Mutations in a nanobody designed against a Myb/SANT-like protein

The target was a Myb/SANT-like DNA-binding domain-containing protein from the newt Pleurodeles waltl, possibly a single domain of it. The site was a largely helical surface with an adjoining loop. All structures and binding effects were predicted computationally, and none was measured.

Target sequence: MARASGERAPAFTAQELEKLVDGDLPQYTLFYGPPDQQVSAHQKKDIWRAIAKDVRTLGVHHRRSTHCRKRWEDIRRWSKKTAEAQLGMASQRGRGARRTMTPLMFRILAVAYPELDGRLRESQQT

Starting nanobody: EVQLVESGGGLVQAGGSLRLSCVASGIDISANSMAWYRQPPGNERDWVATIFKEYTIYADSVKGRFTVSRDNAKNTLYLQMNSLEPEDTATYYCWDPTGKIWGQGTLVTVSS

Modelled complex:
């Protein structure tokens, strides 16, 4: 039986990822902060619907709000892993390719993982 | 240097309206997320509203009564407050989450 509907949606473009980050980071405490500072589950869904609508203005693909949230969670985790690898690479490696933080990842790190951000900044000073 | 200056606060009767302004310098508010918070007397700061590009999000307590907007030519953020209630009494702050900069605040007092 052929899987005509098995084609995958295209990968998020850099511009789409920027819109995810621009939509989530300013509301980071409302999503992930202390329980008395978070918004309701309903409001979180409304925020993700608004982010998805903004992403769709780029005209790349019809991104659903759940796919936007999942992609955001993935790039947040990837940013953490990249920072951790760079801290290990800075202390242990003298050669070879280094994993590279992008400007978008630095934005995420500064808000979501401030301890790692601080350590990375210290490791890059003399 | 980023500076945020709120104005437009004052004393108003319940049911009335008031418009707050936040003039920004050192950032382009059209490119950034901006927010309004408020601190009722003796309490913690509470989120009120966020504007980012063409979308706005409101706390449930103000939805339908407050409107956030901006004038990019004046680099100014606004909060239009309608149907004010005594519970809206607070010092109102604009917030730049990227620079982690608060304004000095403007006091709104709603009398019954």

Numbering is sequential along each chain and follows no antibody scheme. Initially, the binder's CDR2 lay against target Asp22, Ile47, Ala50 and Asp54, its CDR1 and CDR3 met target Pro26, and its framework Trp47 covered target Leu30 and Val39. Every mutation below is in the binder. Each design was compared with the best so far, termed the working design.

1. Isoleucine in place of Thr50, which touched target Gln27, was paired with glutamate in place of Phe52, which touched target Asp22. The ranking was essentially unchanged, and neither was kept. In a different pose, Ile50 also reached target Pro26, while Glu52 formed a salt bridge with target Arg107 but lay near Asp22. Attraction and repulsion may have cancelled.

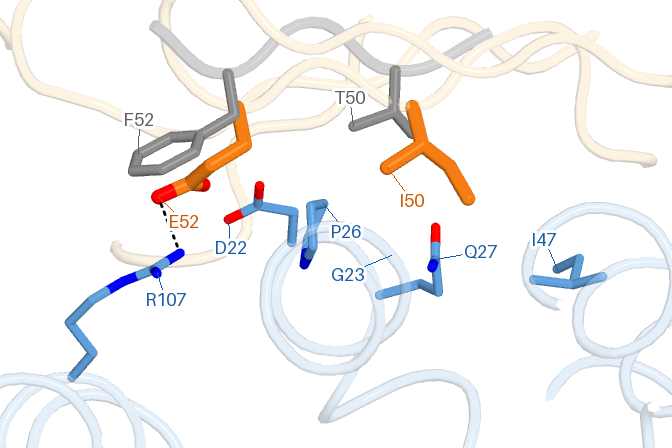
Glu52 and Ile50 (orange) and the old side chains (gray, laid onto the new pose) near target Asp22, Pro26, Gln27 and Arg107 (blue). Only one of the repeated predictions is pictured each time, with dashes for its possible hydrogen bonds; only those that persist from model to model count as bonds in the text.

2. This design had asparagine in place of Tyr55, which lay against target Ala50 and Asp54, and leucine in place of Ala59, which grazed target Gln43. It ranked lower, with no reliable binding mode. Small, polar asparagine may have covered the helix poorly, although Leu59 could also have been responsible.

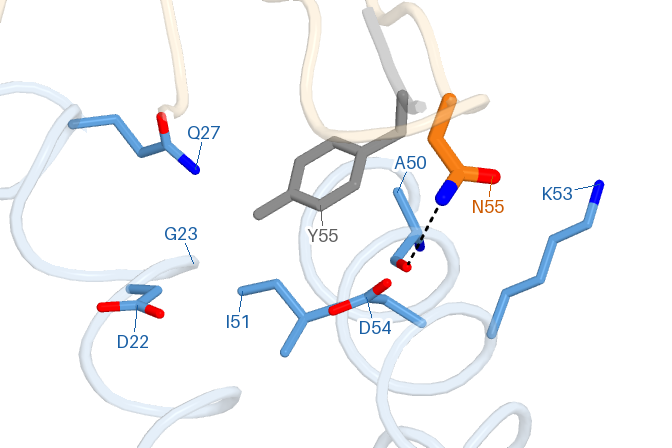
Asparagine in place of Tyr55, near target Ala50 and Asp54.

3. Methionine was tested in place of Ile57, which rested on target Ile47. The design ranked far lower and could not be docked with confidence. Both residues are hydrophobic, so this contact may need a compact, branched shape.

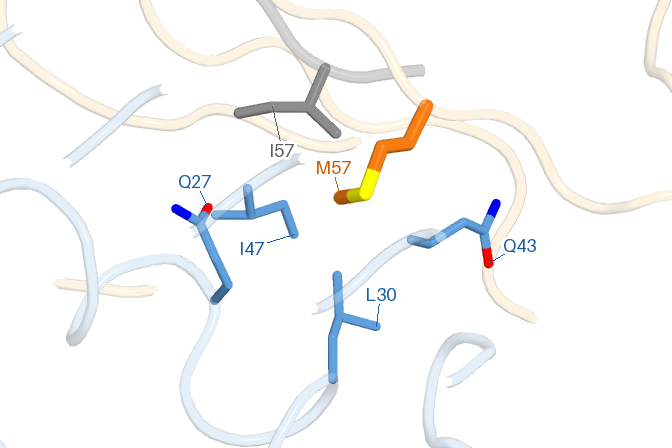
Methionine in place of Ile57, near target Gln43 and Ile47.

4. Asparagine in place of Phe52 and leucine in place of Pro97 altered the residues touching target Asp22 and Pro26, respectively. A far lower ranking followed, and the binder's position became uncertain. Loss of the aromatic surface or a reshaped CDR3 could have contributed.

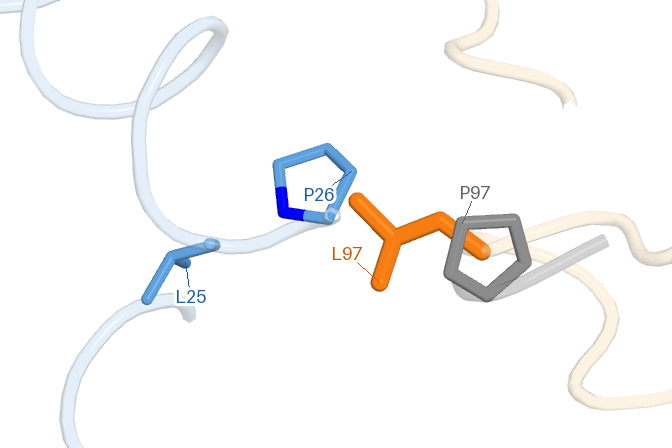
Leucine in place of Pro97, laid onto the earlier pose near target Leu25 and Pro26.

5. CDR2 received arginine in place of Phe52 (against target Asp22), glutamine in place of Lys53 (near the like-charged target Lys19) and glutamate in place of Ile57 (against target Ile47). The combination ranked far lower and gave no dependable complex. Exchanging two hydrophobic contacts for charges plausibly outweighed any electrostatic gain.

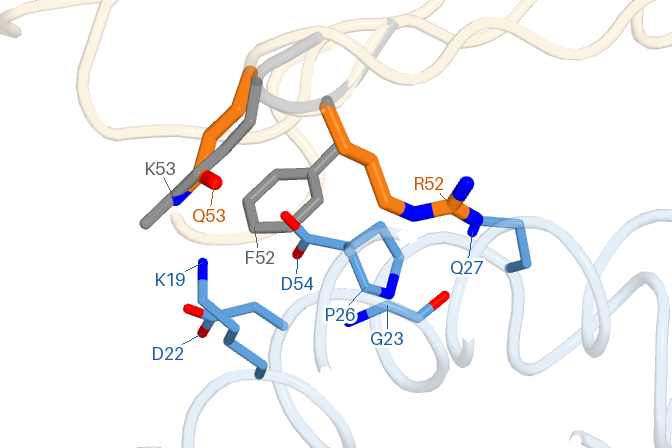
Arginine in place of Phe52 and glutamine in place of Lys53, laid onto the earlier pose near target Lys19 and Asp22.

6. Histidine was introduced in place of Lys100, a CDR3 residue that only brushed target Ala110. This ranked far lower, without a well-defined pose. So marginal a contact did not explain the drop.

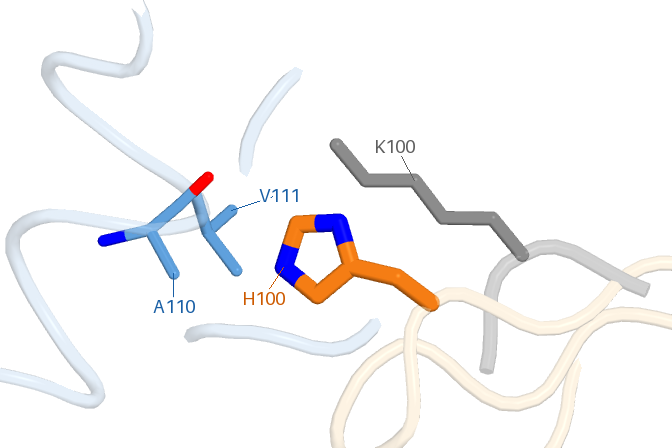
Histidine in place of Lys100, near target Ala110 and Val111.

7. The mutations were isoleucine in place of Ser33 (against target Pro26), isoleucine in place of Phe52 (against target Asp22) and arginine in place of Tyr55 (against target Ala50 and Asp54). Together they ranked lower, and the docking was unreliable. Removing both aromatic rings may have left too little packing surface.

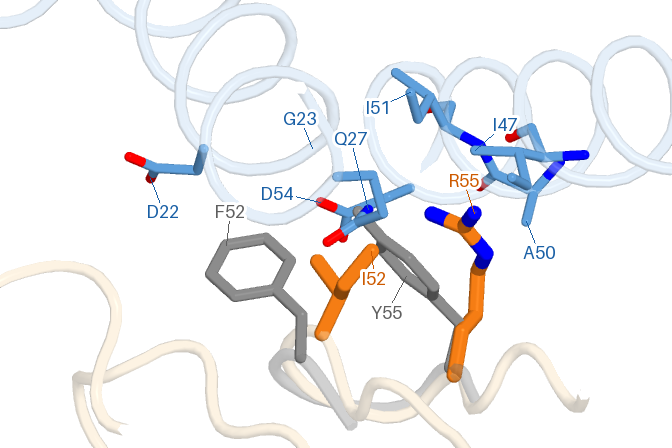
Arginine in place of Tyr55 and isoleucine in place of Phe52, laid onto the earlier pose near target Asp22, Ala50 and Asp54.

8. Tryptophan in place of Phe52, which touched target Asp22, was combined with valine in place of Ala59, which grazed target Gln43. The result ranked higher and became the working design. Trp52 spanned target Asp22, Gly23, Ala50, Ile51 and Asp54, whereas Val59 still only grazed Gln43. Target Asp54 gained a salt bridge with binder Lys53 and a hydrogen bond between its backbone and binder Tyr55, while binder Tyr37 met target Gln37. The broad indole ring probably helped by bridging two helical segments, though it was not tested alone.

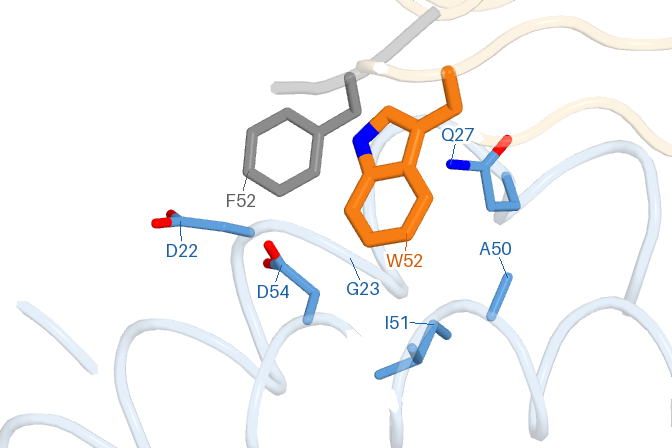
Tryptophan in place of Phe52, near target Asp22, Gly23, Ala50, Ile51 and Asp54.

9. This design carried arginine in place of Lys53 (paired with target Asp54, near Lys19), glutamine in place of Ile57 (against target Ile47) and aspartate in place of Thr98 (no consistent contact). It ranked far lower and lacked a trustworthy pose. Polar glutamine beside target Ile47 was one plausible cause, consistent with design 5.

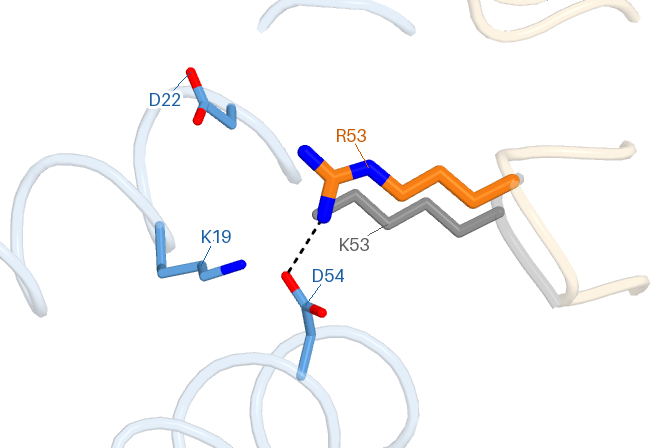
Arginine in place of Lys53, near target Lys19, Asp22 and Asp54.

10. Leucine was tested in place of Tyr55, which contacted target Ala50, Lys53 and Asp54 and hydrogen-bonded to the Asp54 backbone. Ranking far higher, this became the working design. The pose shifted: Leu55 settled on target Asp46, Ile47 and Ala50, and binder Glu54 formed a salt bridge with target Lys53. Binder Tyr37, Trp47 and Lys63 lost their contacts with target Gln37, Gln43 and Asp46, respectively. A compact aliphatic group apparently fitted the nonpolar patch on this helix well enough to outweigh those losses.

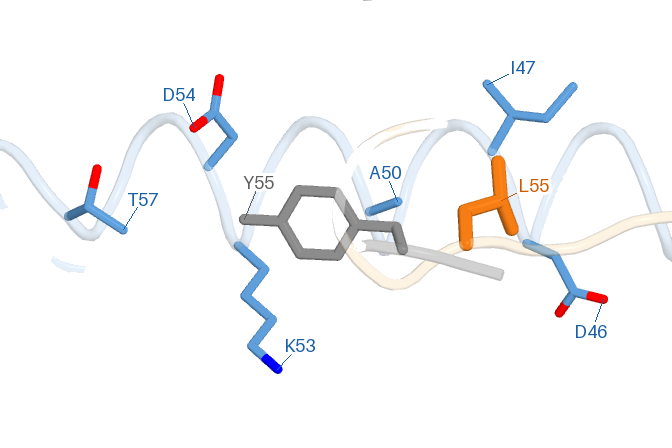
Leucine in place of Tyr55, near target Asp46, Ile47, Ala50 and Asp54.

11. Arginine was introduced in place of Lys100, which had no persistent target contact. The ranking scarcely moved, and the mutation was set aside. Arg100 also found no partner. The salt bridge between binder Glu54 and target Lys53 disappeared, suggesting that it was dispensable.

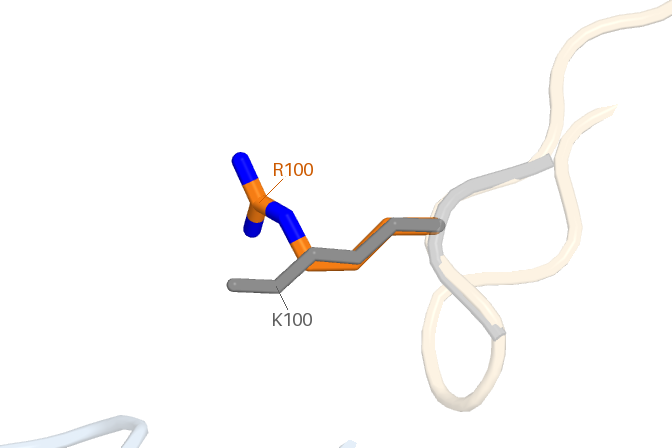
Arginine in place of Lys100, with no target residue close enough to draw.

12. Valine in place of Thr50, which brushed target Gln27 and Leu30, accompanied aspartate in place of Tyr58, whose backbone hydrogen-bonded to target Gln43. The pair ranked lower. The hydrogen bond survived, but Val50 brushed only Leu30. Losing the threonine hydroxyl or adding a negative charge may have been unfavorable.

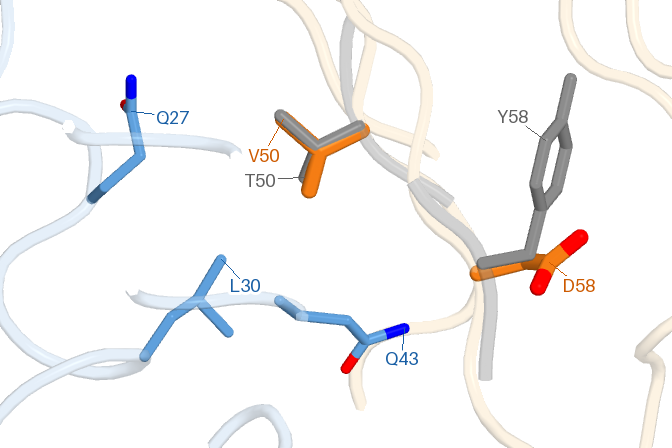
Aspartate in place of Tyr58 and valine in place of Thr50, near target Gln27, Leu30 and Gln43.

13. With histidine in place of Tyr58 (backbone bonded to target Gln43) and phenylalanine in place of Pro97 (against target Pro26), the design ranked lower. Both interactions persisted, so the contacts offered no clear explanation.

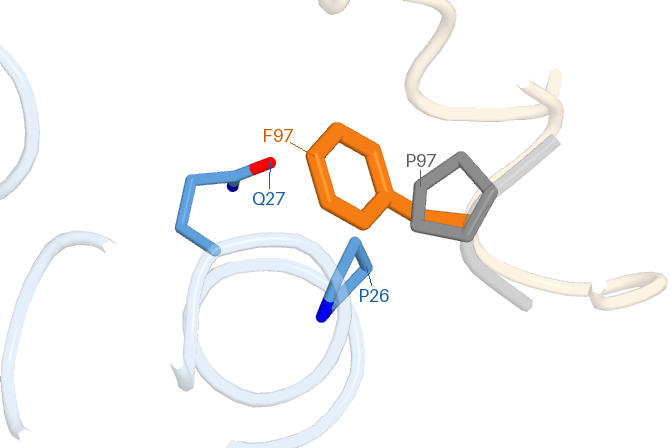
Phenylalanine in place of Pro97, near target Pro26 and Gln27.

14. The mutations were threonine in place of Ser33 (against target Pro26, hydrogen-bonded to Gln27), phenylalanine in place of Leu55 (against target Asp46, Ile47 and Ala50) and valine in place of Thr98 (grazing target Pro26). The design ranked far lower. Thr33 lost the hydrogen bond, Phe55 kept the same neighbors, and Val98 pressed on Pro26. The missing bond may have mattered, as may a ring at position 55, where leucine had already outranked tyrosine.

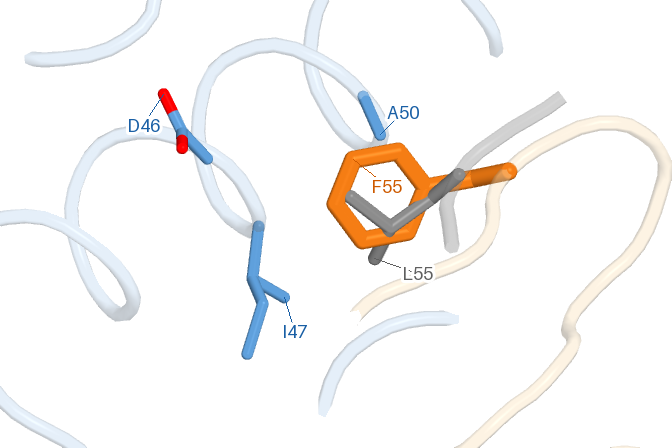
Phenylalanine in place of Leu55, near target Asp46, Ile47 and Ala50.

15. Asparagine in place of Tyr58 (backbone bonded to target Gln43) and serine in place of Thr98 (grazing target Pro26) left the ranking about level and were not retained. Both contacts remained. A backbone bond needs no particular side chain, so the ring at position 58 was probably unnecessary.

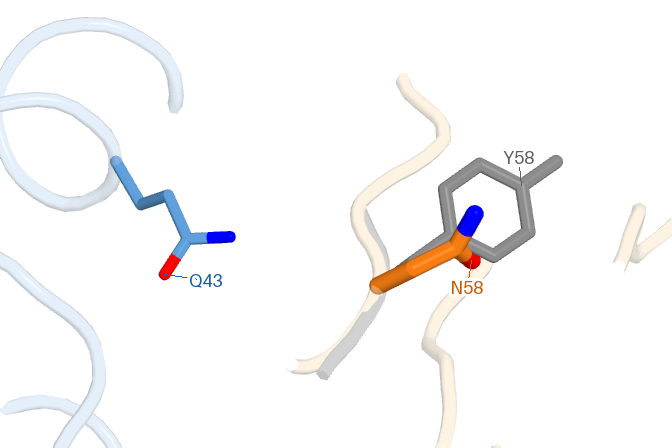
Asparagine in place of Tyr58, near target Gln43.

16. This design combined threonine in place of Ala31 (no consistent contact), leucine in place of Ile57 (against target Ile47) and glycine in place of Pro97 (against target Pro26). It ranked alongside the working design, which was kept. Thr31 had no stable partner, Leu57 touched target Gln43 and Ile47, and Gly97 only skimmed Pro26. Binder Lys100 gained a hydrogen bond to the backbone of target Leu25, perhaps offsetting the lost packing.

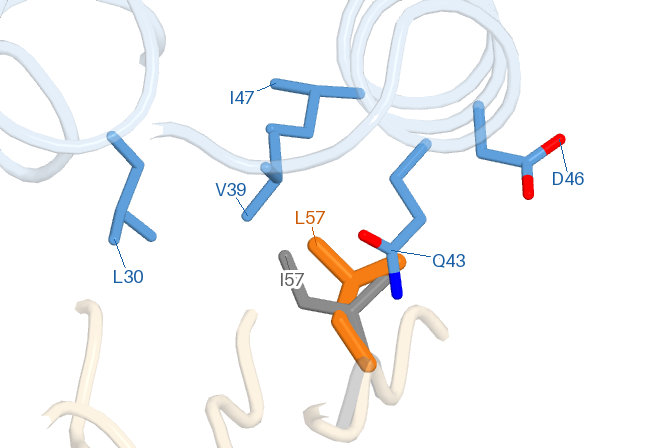
Leucine in place of Ile57, near target Gln43 and Ile47.

17. CDR3 received glycine in place of Pro97, which rested on target Pro26, along with serine in place of Gly99 and arginine in place of Lys100, two residues without lasting contacts. The design ranked higher, and all three mutations were kept. Gly97 skimmed Pro26 and Ser99 had no stable partner, but Arg100 hydrogen-bonded to the backbone of target Leu25 and lay against target Val111. Binder Glu44 moved near the like-charged target Asp36. Since arginine alone had made no difference, glycine may have freed the loop to position it, as design 16 also suggested. The contribution of Ser99 was unresolved.

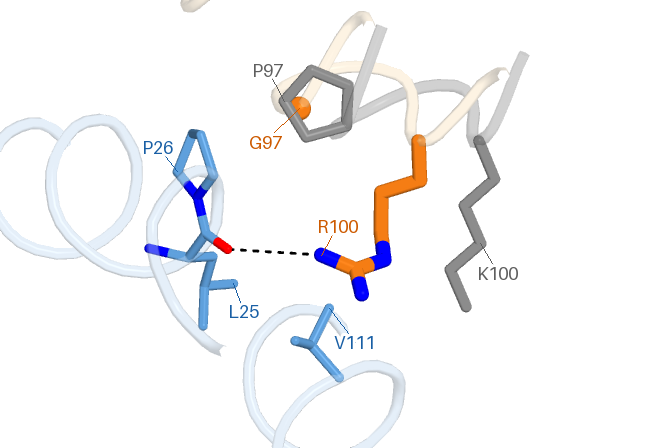
Arginine in place of Lys100 and glycine in place of Pro97, near target Leu25, Pro26 and Val111.

Design 17 was the best overall, ranking far higher than the start, with a confidently predicted interface. It carried Trp52, Leu55, Val59, Gly97, Ser99 and Arg100.

Final nanobody: EVQLVESGGGLVQAGGSLRLSCVASGIDISANSMAWYRQPPGNERDWVATIWKELTIYVDSVKGRFTVSRDNAKNTLYLQMNSLEPEDTATYYCWDGTSRIWGQGTLVTVSS

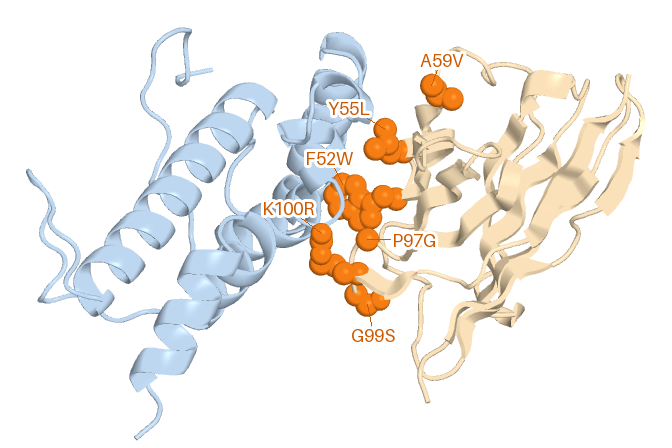
The final complex, with the target pale blue, the binder pale orange and the mutated side chains as orange spheres.

The predictions favored a hydrophobic CDR2 core: a broad aromatic at binder position 52 across target Gly23, Ala50 and Ile51, leucine at 55 on target Ile47 and Ala50, and a branched aliphatic at 57 on target Ile47. Around this core, binder Trp47 covered target Leu30 and Val39, binder Lys53 paired with target Asp54, binder Ser33 bonded to target Gln27, and the backbone at 58 bonded to target Gln43. In CDR3, arginine at 100 was favored in combination with Gly97 and Ser99, reaching target Leu25 and Val111.

The predictions disfavored methionine at 57, histidine at 100 and tyrosine rather than leucine at 55. Designs with polar residues at 55 or 57, phenylalanine at 55, or larger residues at 33 or 97 also ranked lower, although those mutations were tested only in combination.